How does a small protein grip a surface that is partly oily and partly polar? This site, on a SnoaL-like domain-containing protein from Mycobacteriales, mixes methionines and other nonpolar side chains with acidic groups, a strand and several loops. A binder must cover the nonpolar patches while finding partners for the polar groups it shields from water.

Target sequence: MNATTTVAALLDAENVRDLRAMEQLLDPAVTFEMPFAPGGDMSVTGRDQLLALLSDSLDAENGTFVDWRLDVSALYETSTPGVVFAEYAAEAVTRFGMTYRQAYVARFSVRGGSVTWWREWFNPEPLAAVMSETA

Starting design, an 81-residue minibinder: MKEEIKREFDKILEEVKKKFSPELIEKLNIPFLGFKFRKMVRGGMSLEEAREKFLKIMEELLEEIKKTGKSFTYDLWRRFA

The predicted pose of the binder on its target:
């Protein structure tokens, strides 16, 4: 499975909140980064830790967000083997009724059909608003 | 409840500021920590229990940051939370 197909599958799994499918596409040592996270650059090391973060956000019973949808508008191959960029947007509602709308640009590194590095850039303000409302 | 939760988190922050330098405090992610505190209380933990637990977590985070010189990460949060 090539790098672009791997990334598309990962984002497709996120769109339907299929965390088990996402697990199959993440390297055990994956690094996830949010350079513009509210409060400063945030990183996550390891698949188990990343799945914990994703579950805290997207789990159907206990996640912060319900009605989560992800619209992938573009995937870009790069001149660096295994490196893909993507543009996507989220629309969701928090469990407490707040609308969340976000646009992302992300860089992925892929090896052997698994994502090894995921760096996600986004506007901190929509997420900061969620974080201040969902104690 | 939202204002009460915010006030309690601010009290926790003031407590740790008594023990730790501003330079170490700046290495925390306050928005993230505030969010986790609110989630803990909304998940059913009493405000008193959450305050006691969170004060301990923040002290452990700051001690580790002081020891290692590294900035806050999600991994570090998971270690002590």
């Amino acid at each position: 499975m090539n790098a672009t197909t791997t990334v598309a599958a990962l984002l497709d799994a996120e769109n339907v909140r299929d965390l088990r499918a996402m697990e199959q596409l993440l390297d055990p040592a994956v690094t996830f980064e949010m350079p513009f996270a509210p409060g400063g650059d945030m990183s996550v090391t390891g698949r188990d830790q990343l799945l914990a973060l994703l579950s805290d956000s997207l789990d159907a019973e206990n996640g912060t967000f319900v009605d989560w949808r992800l619209d992938v508008s573009a995937l870009y191959e790069t001149s660096t083997p295994g490196v893909v960029f993507a543009e996507y947007a989220a629309e969701a509602v928090t469990r407490f009724g707040m609308t969340y709308r976000q646009a992302y640009v992300a860089r992925f590194s892929v090896r052997g059909g698994s994502v090894t590095w995921w760096r996600e850039w986004f506007n901190p303000e929509p997420l900061a608003a969620v974080m201040s409302e969902t104690a | 409840m939202k204002e009460e939760i915010k006030r309690e988190f601010d009290k926790i922050l003031e407590e740790v500021k008594k023990k730790f330098s501003p330079e170490l405090i700046e290495k925390l992610n306050i928005p993230f920590l505030g969010f986790k505190f609110r989630k803990m209380v909304r998940g059913g933990m009493s405000l008193e229990e959450a305050r006691e637990k969170f004060l301990k977590i923040m002290e452990e985070l700051l001690e580790e940051i002081k020891k290692t010189g590294k900035s806050f990460t999600y991994d570090l949060w998971r270690r002590f939370a």

All structures and binding outcomes here are computed, and none has been tested by experiment. Every mutation is in the binder, and each mutant is compared with the baseline, the best design up to that point.

## Mutant 1: positions 32 and 72

Binder residues F32, in helix 3, and F72, in a loop, both rest against the target's M42. What happens with F to L at position 32 and F to L at position 72?

Prediction: The pair greatly destabilizes the complex, leaving no reliable binding arrangement. Leucine may cover methionine less well than a broad ring does, though either mutation could be responsible.

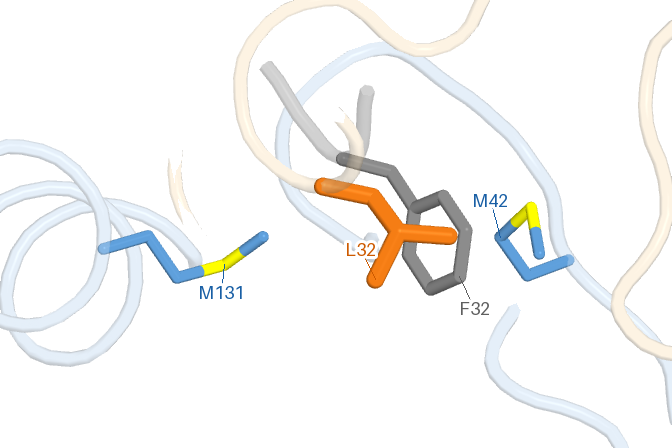
F to L at position 32 near target M42 and M131, with the old side chain gray, the new one orange and target residues blue. Throughout, dashed lines are the polar contacts of just the one model drawn; the text goes by what most predictions agree on, which may be fewer bonds.

## Mutant 2: position 73

The binder's loop residue T73 only grazes target M42 and S43. Does T to S at position 73 matter?

Prediction: Binding is essentially unchanged, and the baseline stays. Serine brushes the same residues, so threonine's extra methyl group probably contributes little.

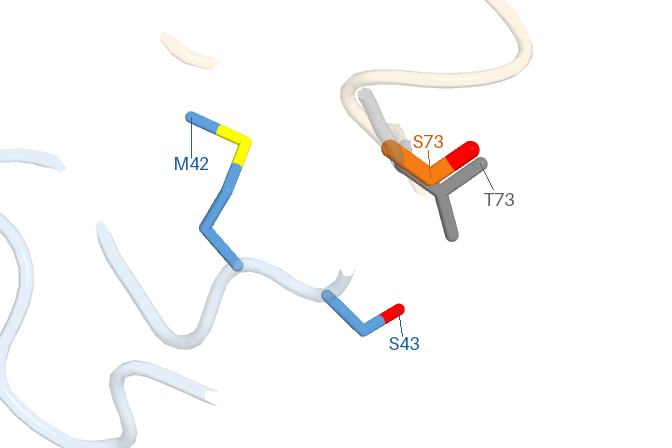
T to S at position 73, with target M42 and S43.

## Mutant 3: position 32

Return to the binder ring that lies against target M42. What does F to E at position 32 do?

Prediction: Binding is far weaker, and the binder finds no dependable placement. A carboxylate is costly to strip of water, and methionine likely offers it nothing in return.

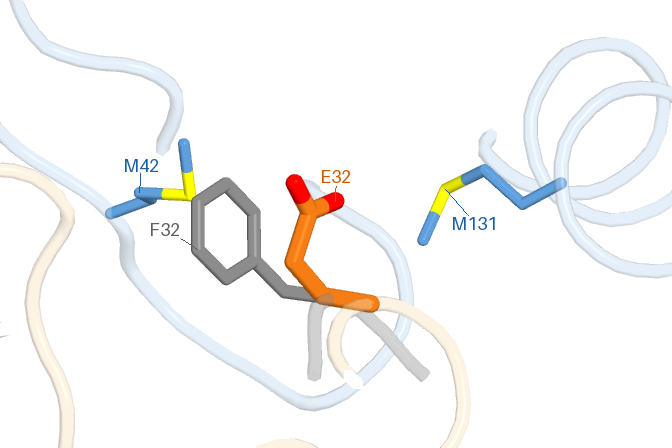
F to E at position 32, with target M42 and M131.

## Mutant 4: positions 40 and 74

Binder M40, in helix 3, has no lasting target contact. Y74, in helix 5, touches target V44 and L53, pairs its backbone with that of S43, and hydrogen bonds to the backbone of L53. How do M to L at position 40 and Y to L at position 74 fare?

Prediction: They sharply diminish binding, and no trustworthy complex forms. Losing tyrosine's ring and hydroxyl is the likelier cause, although position 40 could affect the binder's fold.

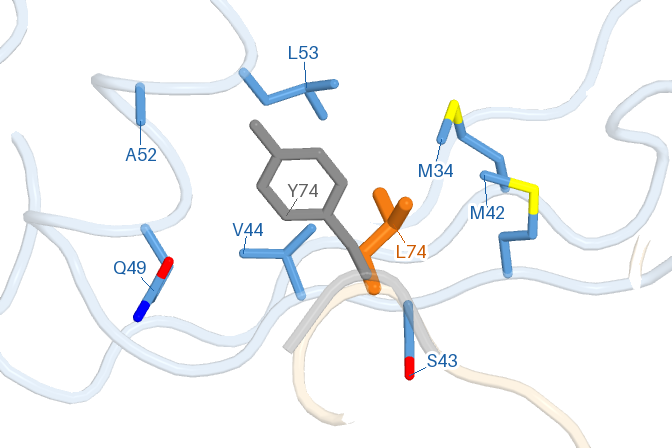
Y to L at position 74, with target M34, M42, S43, V44, Q49, A52 and L53.

## Mutant 5: positions 35 and 74

Binder F35, in helix 3, sits against target T64 and M131, while Y74 covers target V44 and L53. What follows from F to H at position 35 and Y to H at position 74?

Prediction: The combination is very harmful, again leaving the binder's placement uncertain. Histidine is aromatic, but may be too small and polar for one or both patches.

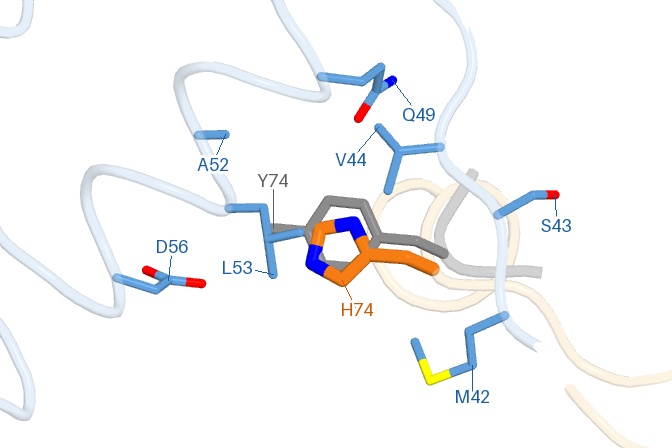
Y to H at position 74, with target M42, S43, V44, Q49, A52, L53 and D56.

## Mutant 6: position 35

Consider the binder ring on target T64 and M131 by itself. What comes of F to L at position 35?

Prediction: This mutant binds more weakly. L35 touches target T134 in place of both former partners, and binder P31 picks up M131. Leucine apparently cannot span the same patch.

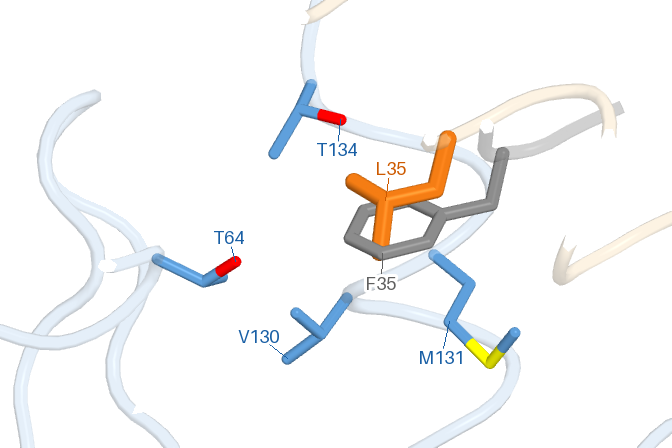
F to L at position 35, with target T64, V130, M131 and T134.

## Mutant 7: position 71

The binder's S71 lies in a loop, without a consistent partner on the target. What is the effect of S to K at position 71?

Prediction: It boosts binding and becomes the baseline. K71 forms a salt bridge with target D41, plausibly because lysine has the reach and charge that serine lacks.

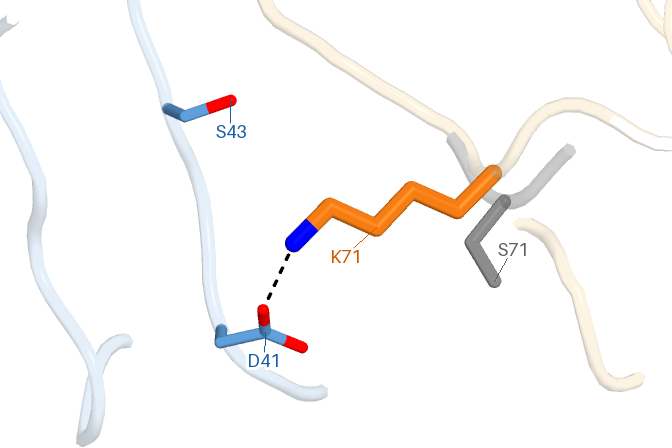
S to K at position 71, with target D41 and S43.

## Mutant 8: positions 35, 38 and 75

Binder F35 touches target T64 and M131. R38, also in helix 3, lies along target S132 and E133 and hydrogen bonds to the M131 backbone. D75, in helix 5, touches target V44 and hydrogen bonds to T45. What about F to W at position 35, R to L at position 38 and D to Y at position 75?

Prediction: Binding is much weaker. W35 keeps M131, reaches target L53 and D56 and hydrogen bonds to T64. However, L38 loses arginine's hydrogen bond, Y75 disengages, and binder Y74 loses its backbone pairing with target S43. Disruption along the target strand may outweigh the new contacts, but no single mutation can be blamed.

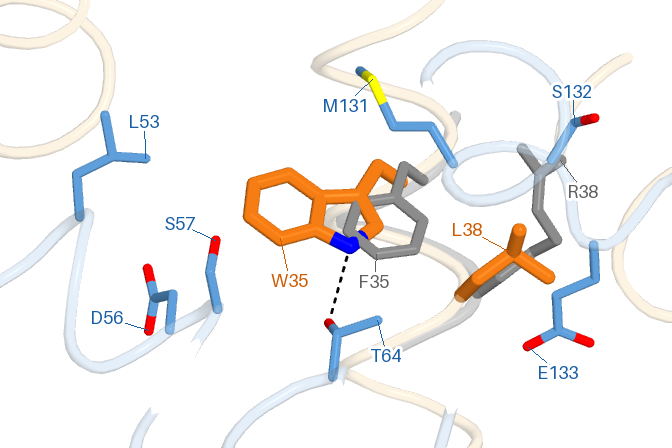
F to W at position 35 and R to L at position 38, with target L53, D56, S57, T64, M131, S132 and E133.

## Mutant 9: positions 36 and 71

Binder K36, in helix 3, forms a salt bridge with target D56, as K71 does with target D41. Where do K to M at position 36 and K to P at position 71 leave us?

Prediction: The pair is harmless but brings no gain, so both lysines stay. Neither new residue holds a target contact. The contacts do not explain this tolerance, which cautions against treating either salt bridge as essential.

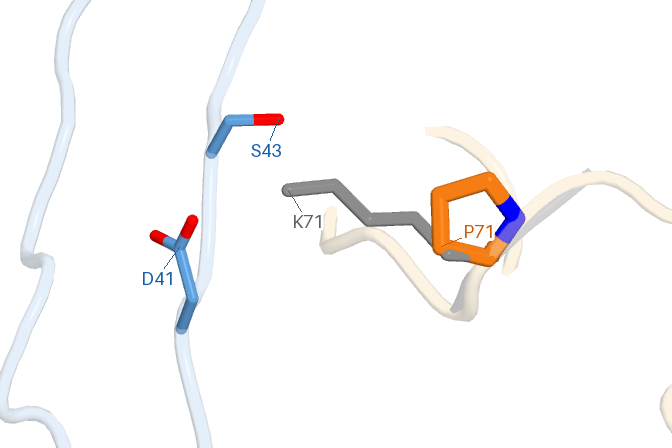
K to P at position 71, with target D41 and S43.

## Mutant 10: position 38

Binder R38 hydrogen bonds to the target's M131 backbone and touches S132 and E133. How does the complex respond to R to E at position 38?

Prediction: The mutation destabilizes it. E38 hydrogen bonds to target T134 instead, and binder R42 loses its salt bridge with target E133. Binder K2 and F35 gain contacts with the target's tail, suggesting that the added negative charge rearranges this acidic segment.

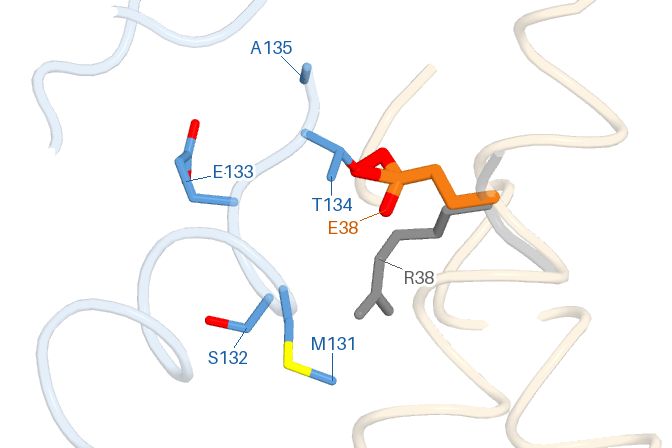
R to E at position 38, with target M131, S132, E133, T134 and A135.

## Mutant 11: position 35

Binder F35 still rests on target T64 and M131. What does F to M at position 35 bring?

Prediction: It diminishes binding. M35 keeps M131 but trades T64 for T134, and target E133 switches its salt bridge from binder R42 to K2. As with leucine, a nonpolar chain seems an incomplete substitute for the flat ring.

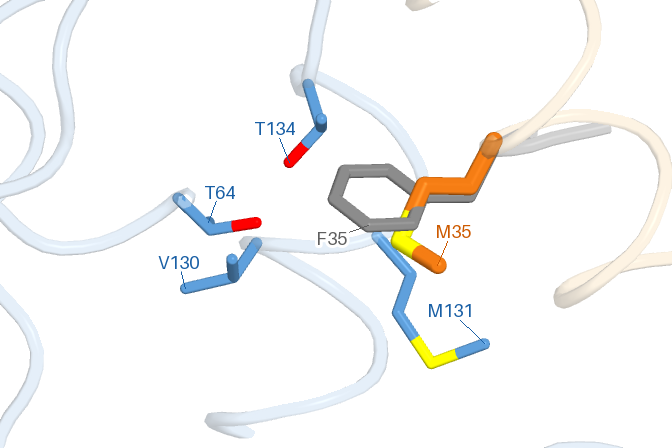
F to M at position 35, with target T64, V130, M131 and T134.

## Mutant 12: position 36

Binder K36 pairs with target D56. What should we expect from K to I at position 36?

Prediction: The mutant binds far more weakly. I36 makes no lasting target contact, and binder D75 loses its contact with target V44 and a hydrogen bond to T45. The methionine mutant also lacked this salt bridge, so isoleucine's branching near the backbone may be the problem, perhaps by disturbing helix 3.

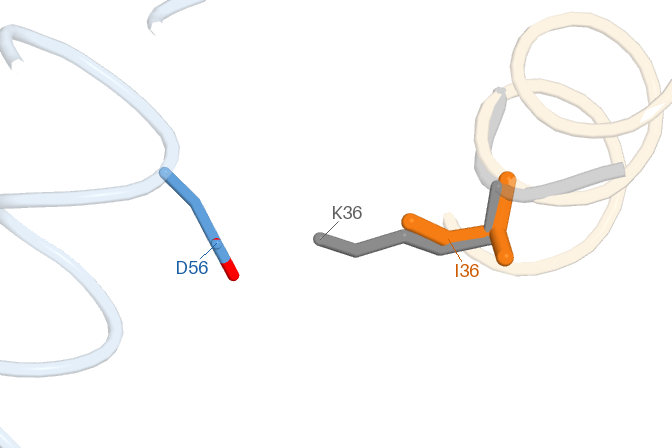
K to I at position 36, with target D56.

## Mutant 13: positions 31 and 75

Binder P31, in helix 3, lies against target P38 and G39. D75 touches target V44 and hydrogen bonds to both the backbone and side chain of T45. What results from P to E at position 31 and D to N at position 75?

Prediction: Together they stabilize the complex, and both enter the baseline. E31 keeps P38 and hydrogen bonds to the G39 backbone, while N75 keeps the T45 backbone bond and touches target Q49. Binder F35 loses target T64, and target E133 trades binder R42 for K2. The new loop hydrogen bond or a neutral amide beside the strand could account for the gain.

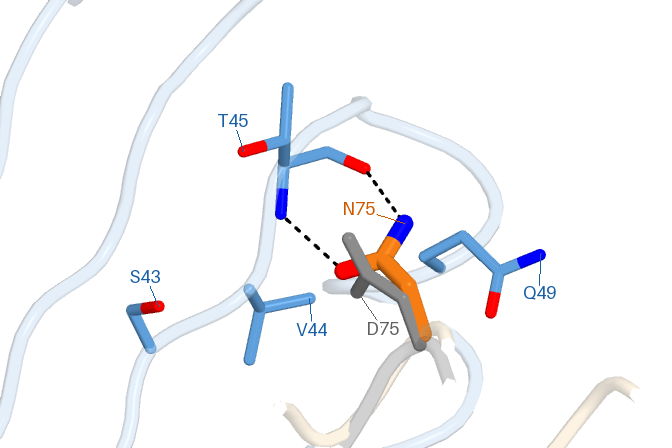
D to N at position 75, with target S43, V44, T45 and Q49.

## Mutant 14: positions 32, 36 and 42

Binder F32 touches target M42, and K36 pairs with target D56. Binder R42, in helix 3, touches target F96, T134 and A135 and hydrogen bonds to the T134 backbone. How do F to H at position 32, K to E at position 36 and R to Y at position 42 fare?

Prediction: Binding is weaker. H32 still meets M42, and Y42 keeps F96 and A135 but loses T134. E36 puts negative charge beside D56, and binder Y74 loses a hydrogen bond to that aspartate. Repulsion is a plausible cause, though it is not isolated.

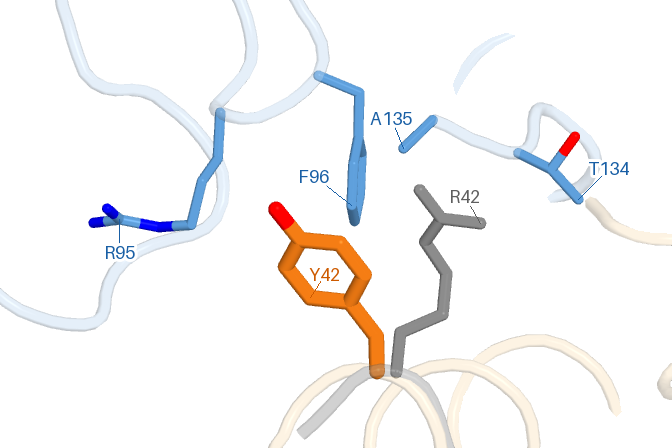
R to Y at position 42, with target R95, F96, T134 and A135.

## Mutant 15: positions 2 and 78

Binder K2, in helix 1, forms a salt bridge with target E133. R78, in helix 5, hydrogen bonds to target Q49 and touches A52. What changes with K to L at position 2 and R to M at position 78?

Prediction: Binding stays about level, and the baseline stands. L2 merely skims the target's tail, while M78 lies against Q49 and A52. Nearby contacts of binder Y74 and N75 shift, and nonpolar contact may offset the lost polar bonds.

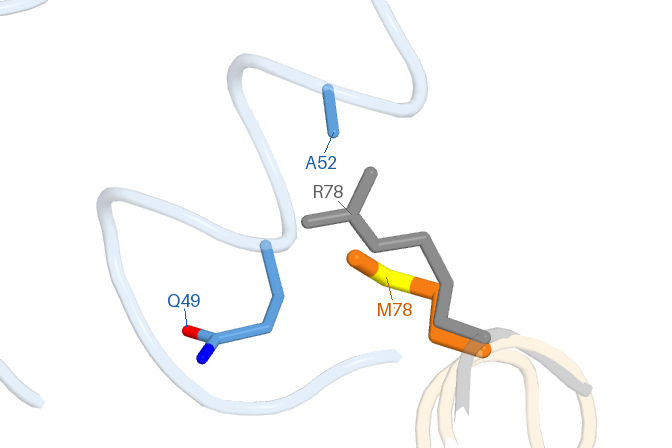
R to M at position 78, with target Q49 and A52.

## Mutant 16: positions 2, 70 and 74

Binder K2 pairs with target E133, while K70, in a loop, has no regular target partner. Y74 touches target V44, A52 and L53 and hydrogen bonds to D56 and the backbones of S43 and L53. What happens with K to R at position 2, K to E at position 70 and Y to W at position 74?

Prediction: The mutant binds more tightly, and all three mutations are kept. W74 preserves the S43 pairing, spreads across V44, Q49, A52, L53 and D56, and hydrogen bonds to Q49. R2 hydrogen bonds to the E133 backbone, E70 stays unengaged, and binder K39 gains a salt bridge with target D56. The larger ring is an appealing explanation, but its share is unknown.

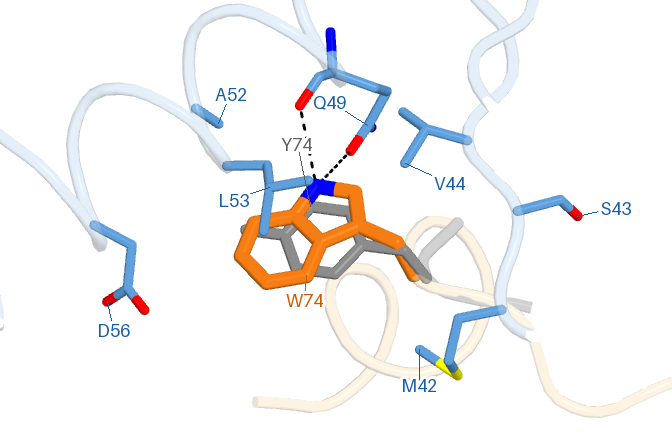
Y to W at position 74, with target M42, S43, V44, Q49, A52, L53 and D56.

## What the target wants

Mutant 16 is the best design overall, with a confidently modelled interface and much stronger predicted binding than the start. It carries R2, E31, E70, K71, W74 and N75.

Final sequence: MREEIKREFDKILEEVKKKFSPELIEKLNIEFLGFKFRKMVRGGMSLEEAREKFLKIMEELLEEIKKTGEKFTWNLWRRFA

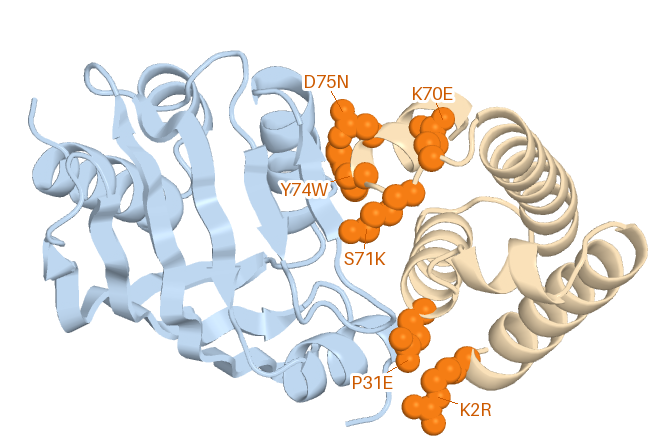
The final complex, with the target pale blue, the binder pale orange and side chains that differ from the start as orange spheres.

The predictions favor aromatic side chains over the target's nonpolar patches: binder F32, alongside F72, on target M42, and F35 between target T64 and M131. At binder position 74 they favor a large ring that can hydrogen bond, covering target V44 and the helix from Q49 to D56 while its backbone pairs with S43.

Around this core, the favored design sets binder K36 and K39 against target D56, K71 against D41, and R2, R38 and R42 near E133, although the salt bridges from positions 2, 36 and 71 appear dispensable in some combinations. Binder N75 and E31 hydrogen bond to the target backbone at T45 and G39.

The predictions argue against glutamate at binder positions 32 and 38, isoleucine at 36, and leucine or methionine at 35. With less certainty, because other mutations came along, they also disfavor smaller side chains at 72 and 74, glutamate at 36 and a bulky ring at 75.